# Reviewing a minibinder for a Flavobacteriaceae lipocalin-like protein

The starting design is a 64-residue minibinder with a short strand and three helices. Its target is a lipocalin-like domain-containing protein from unclassified Flavobacteriaceae.

Target sequence: MSKSLLIIMMLIFTGCKDAIKPANLNKLNGYWKIDCITHKNETFHLKGAAKLVDFYEISNQNGVRKKVQPKFDNKFSVTEDLNNFKIVFEGNDCFMKFETLWDQWQEKIIILNNYELIIEHQNNRYHYSRFKKID

Starting binder: MSKTYELTDEEQKMLDEAVDKAIEEGNNDALNEAAKKLVERFAKKSEEAVKLLYAIMDYYRIFR

The two are predicted to dock like this:
């Protein structure tokens, strides 16, 4: 067996970008601030204080996402944008499958750790970081 | 070659006010009006800039 064939095999094994596993889903809980939206090589940066923040609450692969508005006194008001979802794994892909009375769609979780959340929808990637209180 | 876009400080203020108004009114009309104004500048840049702007406006849309 050539060394090039062994190198290709090892790259295949490491080519799975930190696949999201059921044990990691609890990291989705909490408040996420959007930083930018990307498509291909183009980036739209969202700067300044977070006007809207996404709140996630997930248990056993069922969850809710709602948009909340941070208030000046570090409190939140809840908007009417609340979406229930179910996590579905398809191969190495992790999807949030949303369903309302009138619509169904899905968003793919690309990265999820303690500090970073990246979601893909309609070929756009939404890059989030943890929301921190404003002092 | 990558390209980067952002709102000006004035545009961000307009968007923030539109979000406040949309929440108060319980609909997306103020956000849709803000999008129309923002599209004029981004349309001069590229079709991709407009697509990204619409993705941002969709992110800010409250439940209908």
């Amino acid at each position: 067996m050539s060394k090039s064939l062994l190198i290709i095999m090892m790259l295949i094994f490491t080519g799975c970008k930190d696949a999201i596993k059921p044990a990691n889903l609890n990291k989705l809980n909490g408040y996420w601030k959007i930083d930018c939206i990307t498509h291909k090589n183009e980036t739209f940066h969202l700067k300044g204080a977070a006007k809207l923040v996404d709140f996630y609450e997930i248990s056993n692969q069922n969850g809710v996402r709602k948009k909340v508005q941070p208030k000046f006194d570090n409190k939140f008001s809840v908007t009417e944008d609340l979406n229930n979802f179910k996590i579905v794994f398809e191969g190495n892909d992790c999807f949030m499958k949303f369903e309302t009375l009138w619509d169904q769609w899905q968003e793919k979780i690309i990265i999820l750790n303690n500090y970073e959340l990246i979601i893909e929808h309609q070929n756009n990637r939404y890059h989030y970081s943890r929301f921190k209180k404003i002092d | 070659m990558s390209k980067t876009y952002e709102l000006t400080d004035e545009e961000q203020k307009m968007l923030d006010e539109a979000v406040d108004k949309a929440i108060e009114e319980g609909n997306n009309d103020a956000l849709n009006e803000a999008a129309k104004k923002l599209v004029e500048r981004f349309a001069k840049k590229s079709e991709e800039a407009v697509k990204l702007l619409y993705a941002i406006m969709d992110y800010y849309r409250i439940f209908r």

The binder's strand pairs with target residues 41 to 45. Its third helix lies across target Ile37 and Phe44 and reaches Lys67, while its first helix meets target Lys47, Lys51 and Leu52. All structures and outcomes here are computed predictions, not laboratory measurements. Each round mutates the running best, initially the starting design.

## Round 1: Val19Thr, Asp20His, Leu52Met

Binder Val19 touches target Lys51 and Leu52, Asp20 forms a salt bridge with that lysine, and binder Leu52 covers target Ile37 and Phe44. The predicted effect on binding is unfavorable. Met52 keeps similar packing, but Thr19 and His20 both lose target Lys51, so the missing charge pair may contribute.

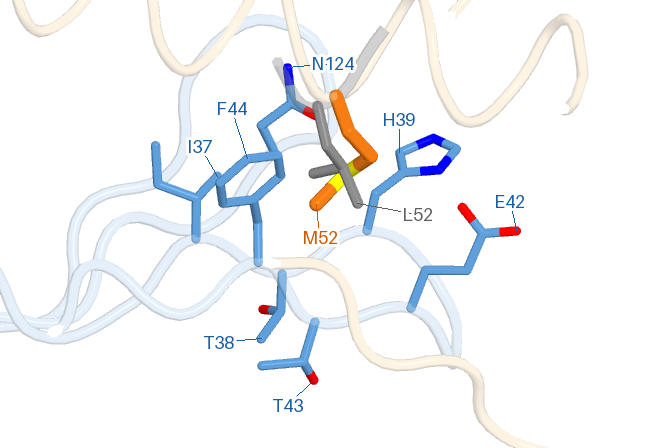
Leu52Met near target Ile37 and Phe44, with the old side chain gray, the new one orange and target residues blue. Here and below, any dashes link polar atoms that lie close in one sampled model; the text follows the consensus of the predictions, so the two can differ.

## Round 2: Tyr5Leu, Ser46Asn, Ala55Met

Binder Tyr5 hydrogen-bonds to target Glu42 and rests on Phe44, Ser46 grazes Glu42, and Ala55 meets target Ile37. The model suggests much weaker binding. The pose shifts, Leu5 loses target Glu42 and its backbone bond to His45, and Met55 reaches target His39. Either frayed strand pairing or added bulk could be responsible.

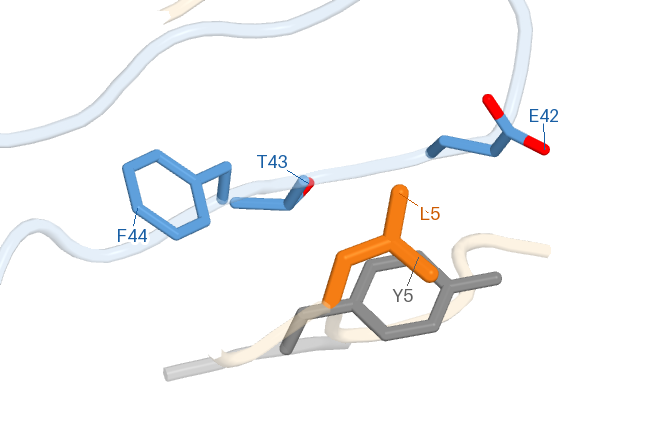
Tyr5Leu beside target Glu42, Thr43 and Phe44.

## Round 3: Arg64Gln

The binder's terminal Arg64 has no stable target contact. With glutamine, the binder is predicted to bind more tightly, and this becomes the running best. Gln64 also makes no lasting contact. Binder Ile62 gains target Asp81, but the contacts do not clearly explain the improvement.

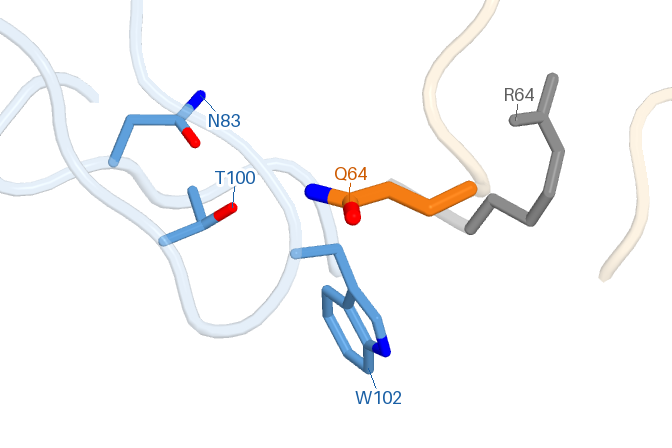
Arg64Gln with target Asn83, Thr100 and Trp102.

## Round 4: Leu7Met, Ala49Leu, Phe63Leu

Binder Leu7 touches target Phe44 and bonds through its backbone to Lys47. Ala49 brushes target Glu42 and Phe44, and Phe63 rests on target Glu80. Computed affinity drops sharply. Met7 loses the backbone bond, Leu63 disengages and binder Tyr5 leaves target Glu42, suggesting that both ends of the interface loosen.

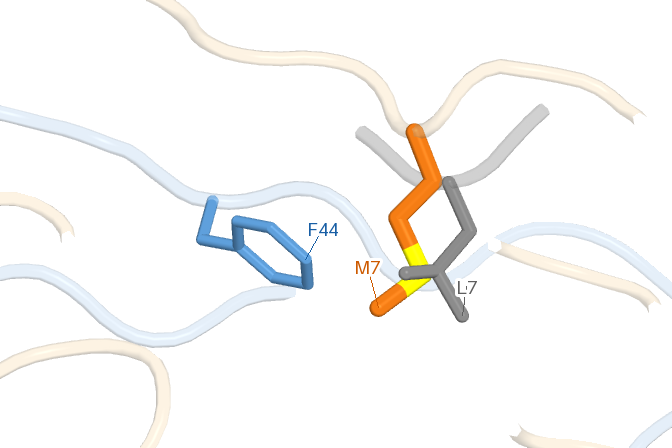
Leu7Met against target Phe44.

## Round 5: Ser2Asn

Binder Ser2 lies against target Asn41. The mutation is predicted to be affinity-neutral, and the running best stands. Asn2 only skims that residue, so this contact probably matters little.

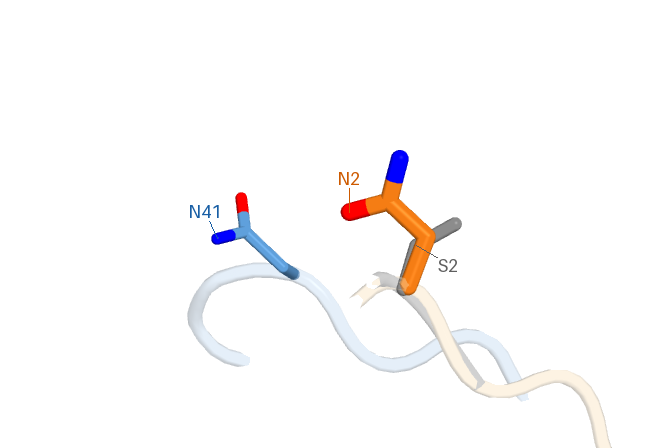
Ser2Asn beside target Asn41.

## Round 6: Gln12Tyr, Leu52His, Ile56Tyr

Binder Gln12 grazes target Lys47, while binder Leu52 and Ile56 share target Ile37 and Phe44. Following these mutations, predicted binding is greatly reduced. Tyr12 gains target Leu46 and His52 hydrogen-bonds to target Glu42, but His52 and Tyr56 both leave Ile37. Polar rings may fit this hydrophobic patch poorly.

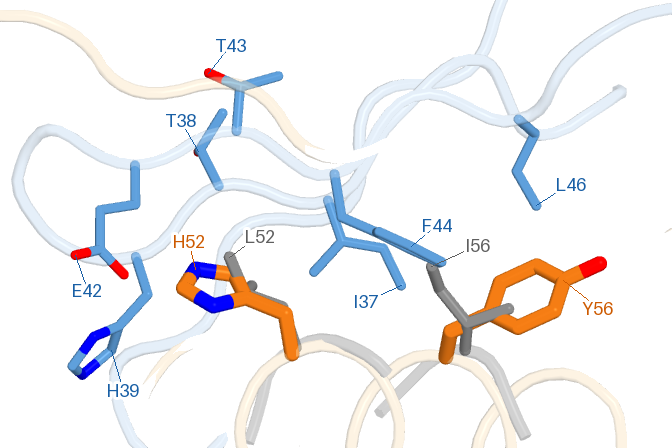
Leu52His and Ile56Tyr around target Ile37, Glu42 and Phe44.

## Round 7: Ile62Pro

Binder Ile62 contacts target Lys67, Thr79 and Asp81. The modelled effect on binding is unfavorable. Pro62 loses the lysine and scarcely reaches the others, probably because its compact ring lacks isoleucine's reach and restricts the backbone.

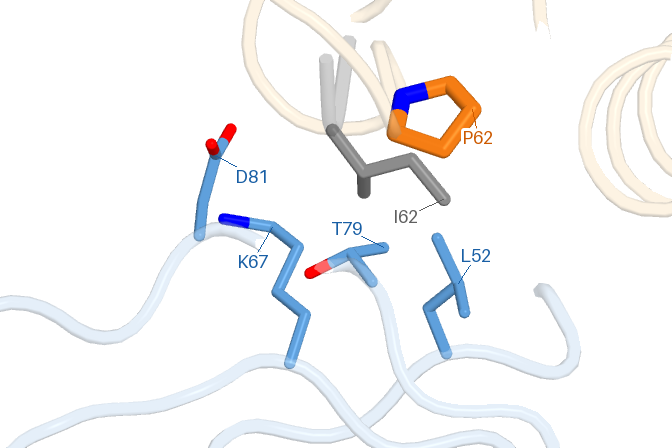
Ile62Pro near target Lys67, Thr79 and Asp81.

## Round 8: Val19Asn

Binder Val19 sits against target Leu52. According to the model, asparagine likely diminishes binding. Asn19 only brushes target Lys51, Leu52 and Gln69. A polar amide seems a poor partner for leucine, consistent with the earlier threonine variant.

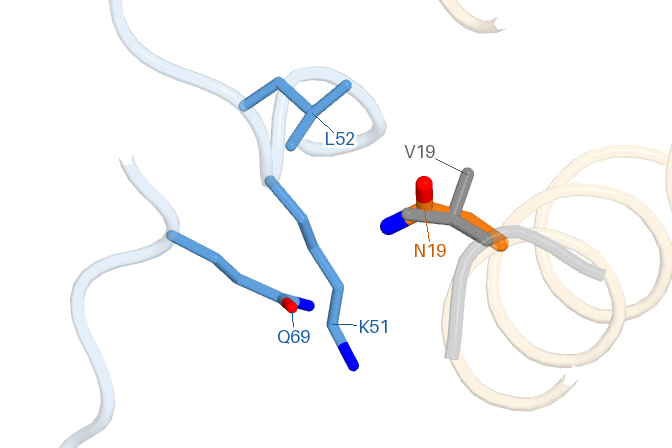
Val19Asn near target Lys51, Leu52 and Gln69.

## Round 9: Ser2Pro, Tyr59Ser, Ile62Pro

Binder Ser2 touches target Asn41, Tyr59 nestles among target Ile34, Asp54, Lys67 and Tyr128, and Ile62 reaches target Thr79 and Asp81. The variant is expected to bind far more loosely. Pro2 hardly touches, Ser59 retains only a backbone bond to target Lys67, and Pro62 moves to target Leu52. Losing the ring plausibly compounds the known cost of Pro62.

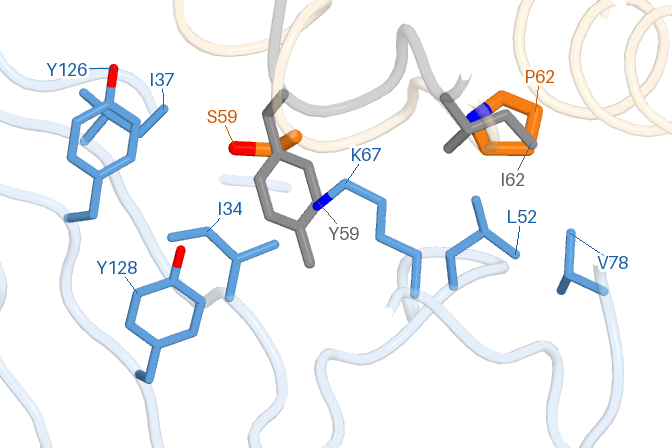
Tyr59Ser and Ile62Pro near target Ile34, Leu52, Lys67 and Tyr128.

## Round 10: Glu6Lys, Ile23Tyr, Leu52Tyr

Binder Glu6 skims target Phe44, His45 and Lys47, Ile23 touches target Gln69, and binder Leu52 covers target Ile37. Together the mutations strongly decrease predicted affinity. Lys6 meets target His45, and Tyr23 spreads widely, reaching target Val68 and Val78. However, Tyr52 abandons target Ile37, as histidine did, which may outweigh the added contact.

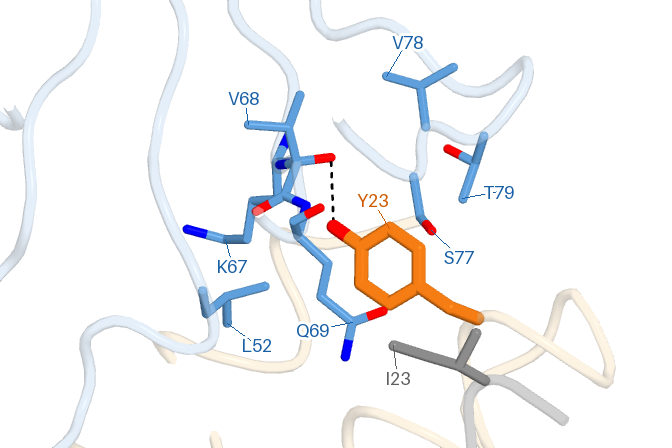
Ile23Tyr among target Leu52, Lys67, Gln69 and Val78.

## Round 11: Tyr5Phe, Leu7Glu, Ser46Tyr

Binder Tyr5 and Leu7 both touch target Phe44, with Tyr5 also bonding to target Glu42, which Ser46 grazes. This combination is predicted to reduce affinity severely. The model finds no reliable bound arrangement, so contacts cannot explain the result. Removing a hydroxyl and placing a charge beside Phe44 are possible causes.

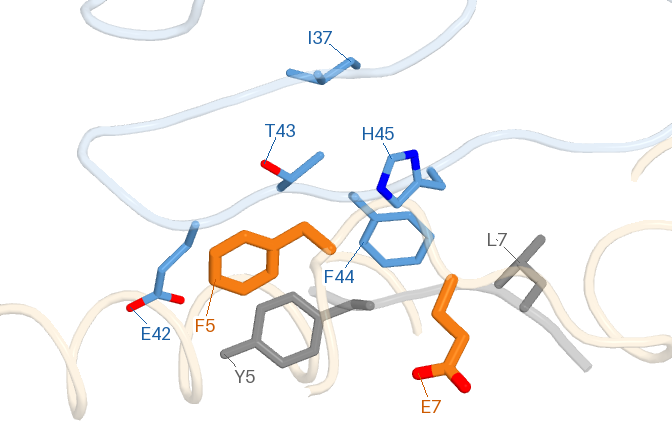
Tyr5Phe and Leu7Glu laid onto the earlier design's pose, near target Glu42 and Phe44.

## Round 12: Tyr5Ile

Binder Tyr5 contacts target Glu42 and Phe44, and its backbone pairs with target Thr43 and His45. After this mutation, predicted binding is greatly reduced. Like leucine, Ile5 keeps Phe44 and Thr43 but loses Glu42 and His45. This lone change suggests that hydrophobicity cannot replace tyrosine's combination of ring and hydroxyl.

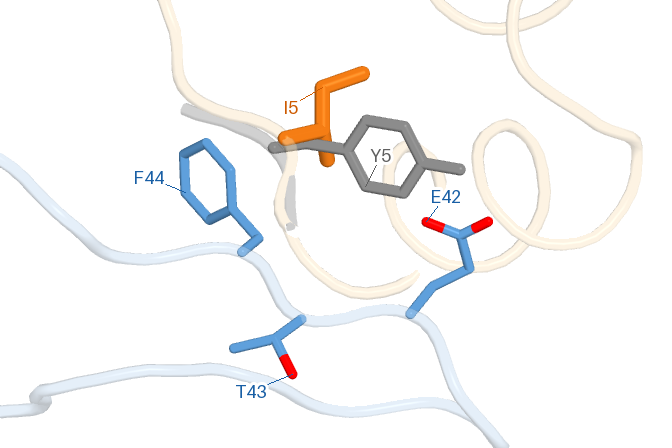
Tyr5Ile beside target Glu42, Thr43 and Phe44.

## Round 13: Phe63Trp

Binder Phe63 leans on target Glu80. Tryptophan has an unfavorable computed effect on binding. Trp63 shifts to target Thr79, and binder Ile62 loses target Lys67 and Asp81. The larger ring apparently displaces its neighbor.

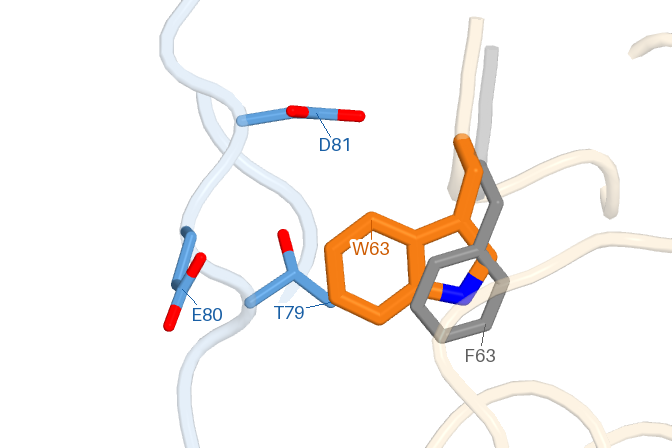
Phe63Trp near target Thr79, Glu80 and Asp81.

## Round 14: Tyr5Asn, Leu53Ile, Ile56Tyr

Binder Tyr5, Leu53 and Ile56 all gather around target Phe44. The model indicates that these mutations likely weaken binding considerably. Most of their contacts survive, including the bond from Asn5 to target Glu42, so the cause is unclear. Hydrogen bonding may be insufficient without the ring, or Tyr56 may crowd the patch.

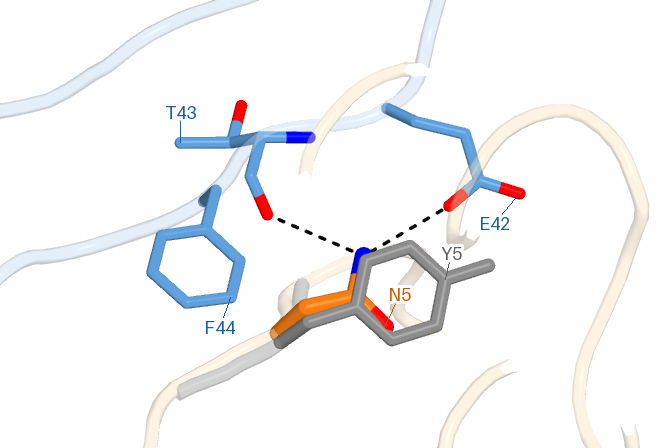
Tyr5Asn beside target Glu42, Thr43 and Phe44.

## Round 15: Val19Ile, Glu47Pro, Glu48Met

Binder Val19 touches target Leu52, Glu47 has no persistent contact, and Glu48 hydrogen-bonds to target His39 while lying against Glu42. The variant is predicted to bind more tightly and becomes the running best. Ile19 adds target Lys51, Met48 rests on target His39 and Glu42, and Pro47 stays off the interface. Fuller packing, less repulsion from Glu42 or a stiffer helix start could each help, but none is tested alone.

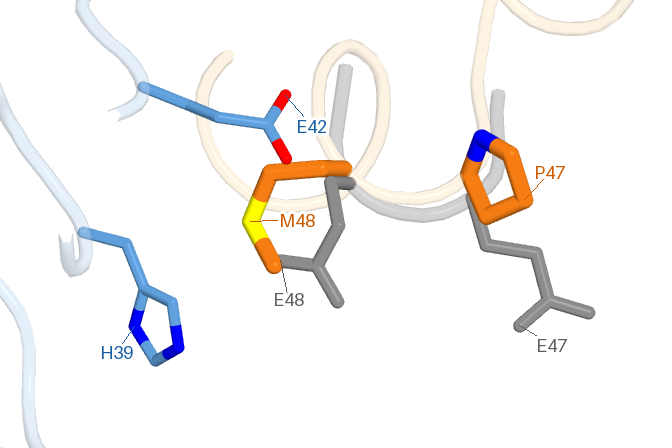
Glu48Met and Glu47Pro near target His39 and Glu42.

## Round 16: Thr4Ser, Leu7Phe, Tyr59Ser

Binder Thr4 touches target His45, and Leu7 meets target Phe44 and Lys47. Tyr59 lies against target Ile34 and Tyr128 and now hydrogen-bonds to Asp54. These changes decrease predicted affinity. Ser4 moves to target Thr43, and Phe7 gains target Leu46 but loses the Lys47 backbone bond. Ser59 touches target Tyr126 but gives up the ring's partners, a likely cost.

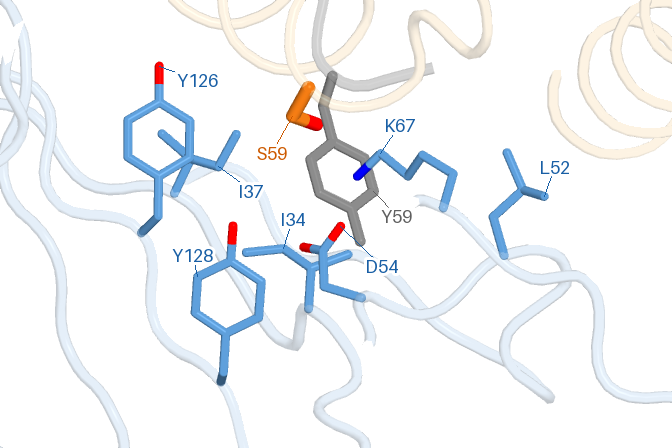
Tyr59Ser near target Ile34, Asp54, Tyr126 and Tyr128.

## Round 17: Thr4Ser, Leu53Ala, Tyr59Ser

Binder Thr4 touches target His45, Leu53 meets target Phe44, and Tyr59 reaches target Ile34, Asp54 and Tyr128. The model rates the combination as strongly affinity-reducing. Ser4 barely engages, Ala53 loses Phe44, and Ser59 again loses those partners. The steeper decline could reflect the trimmed leucine, though position 7 also differs from the previous variant.

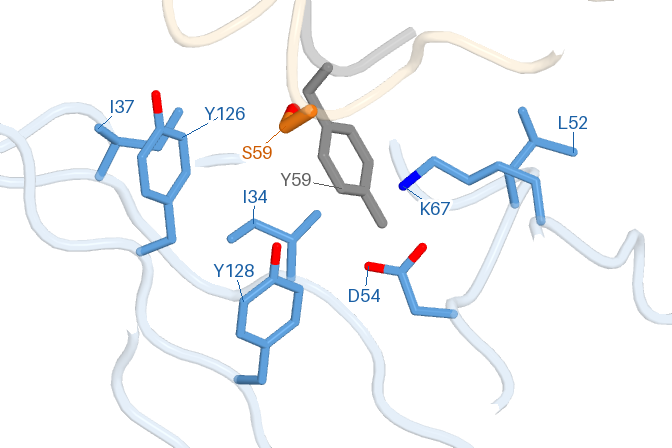
Tyr59Ser with target Ile34, Asp54, Lys67 and Tyr128.

## The best design and what the target favors

The best design carries Val19Ile, Glu47Pro, Glu48Met and Arg64Gln. It has a confidently modelled interface and is predicted to bind much better than the start.

Final binder: MSKTYELTDEEQKMLDEAIDKAIEEGNNDALNEAAKKLVERFAKKSPMAVKLLYAIMDYYRIFQ

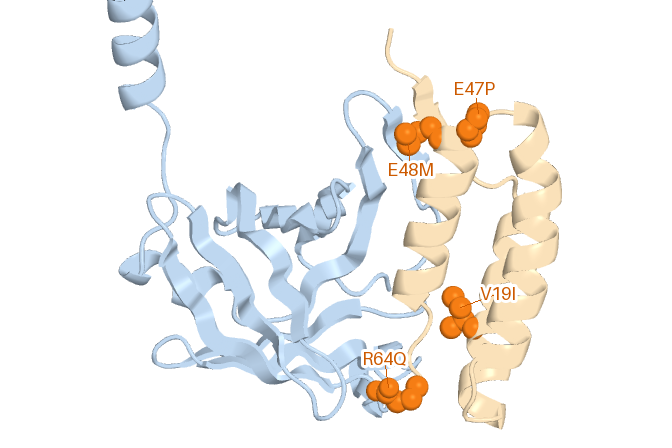
The final complex, with the target pale blue, the binder pale orange and side chains that differ from the start as orange spheres.

The predictions favor a binder strand paired with target residues 41 to 45, with binder Tyr5 bridging target Glu42 and Phe44. Single mutations support keeping that tyrosine, a hydrophobic residue at binder position 19 against target Leu52, and binder Ile62 and Phe63 near target residues 79 to 81. Glutamine is preferred to arginine at binder position 64, for unclear reasons.

Combined mutations give less certain guidance. They favor aliphatic binder Leu7, Leu52, Leu53 and Ile56 around target Phe44 and Ile37, binder Tyr59 against target Ile34 and Tyr128, and binder Asp20 opposite target Lys51. Binder Met48 appears compatible with target His39 and Glu42.

The predictions discourage polar rings at binder positions 52 and 56, a polar residue at 19, serine at 59, proline at 62 and tryptophan at 63. New contacts elsewhere do not appear to compensate for disturbing the strand pairing or the hydrophobic patch.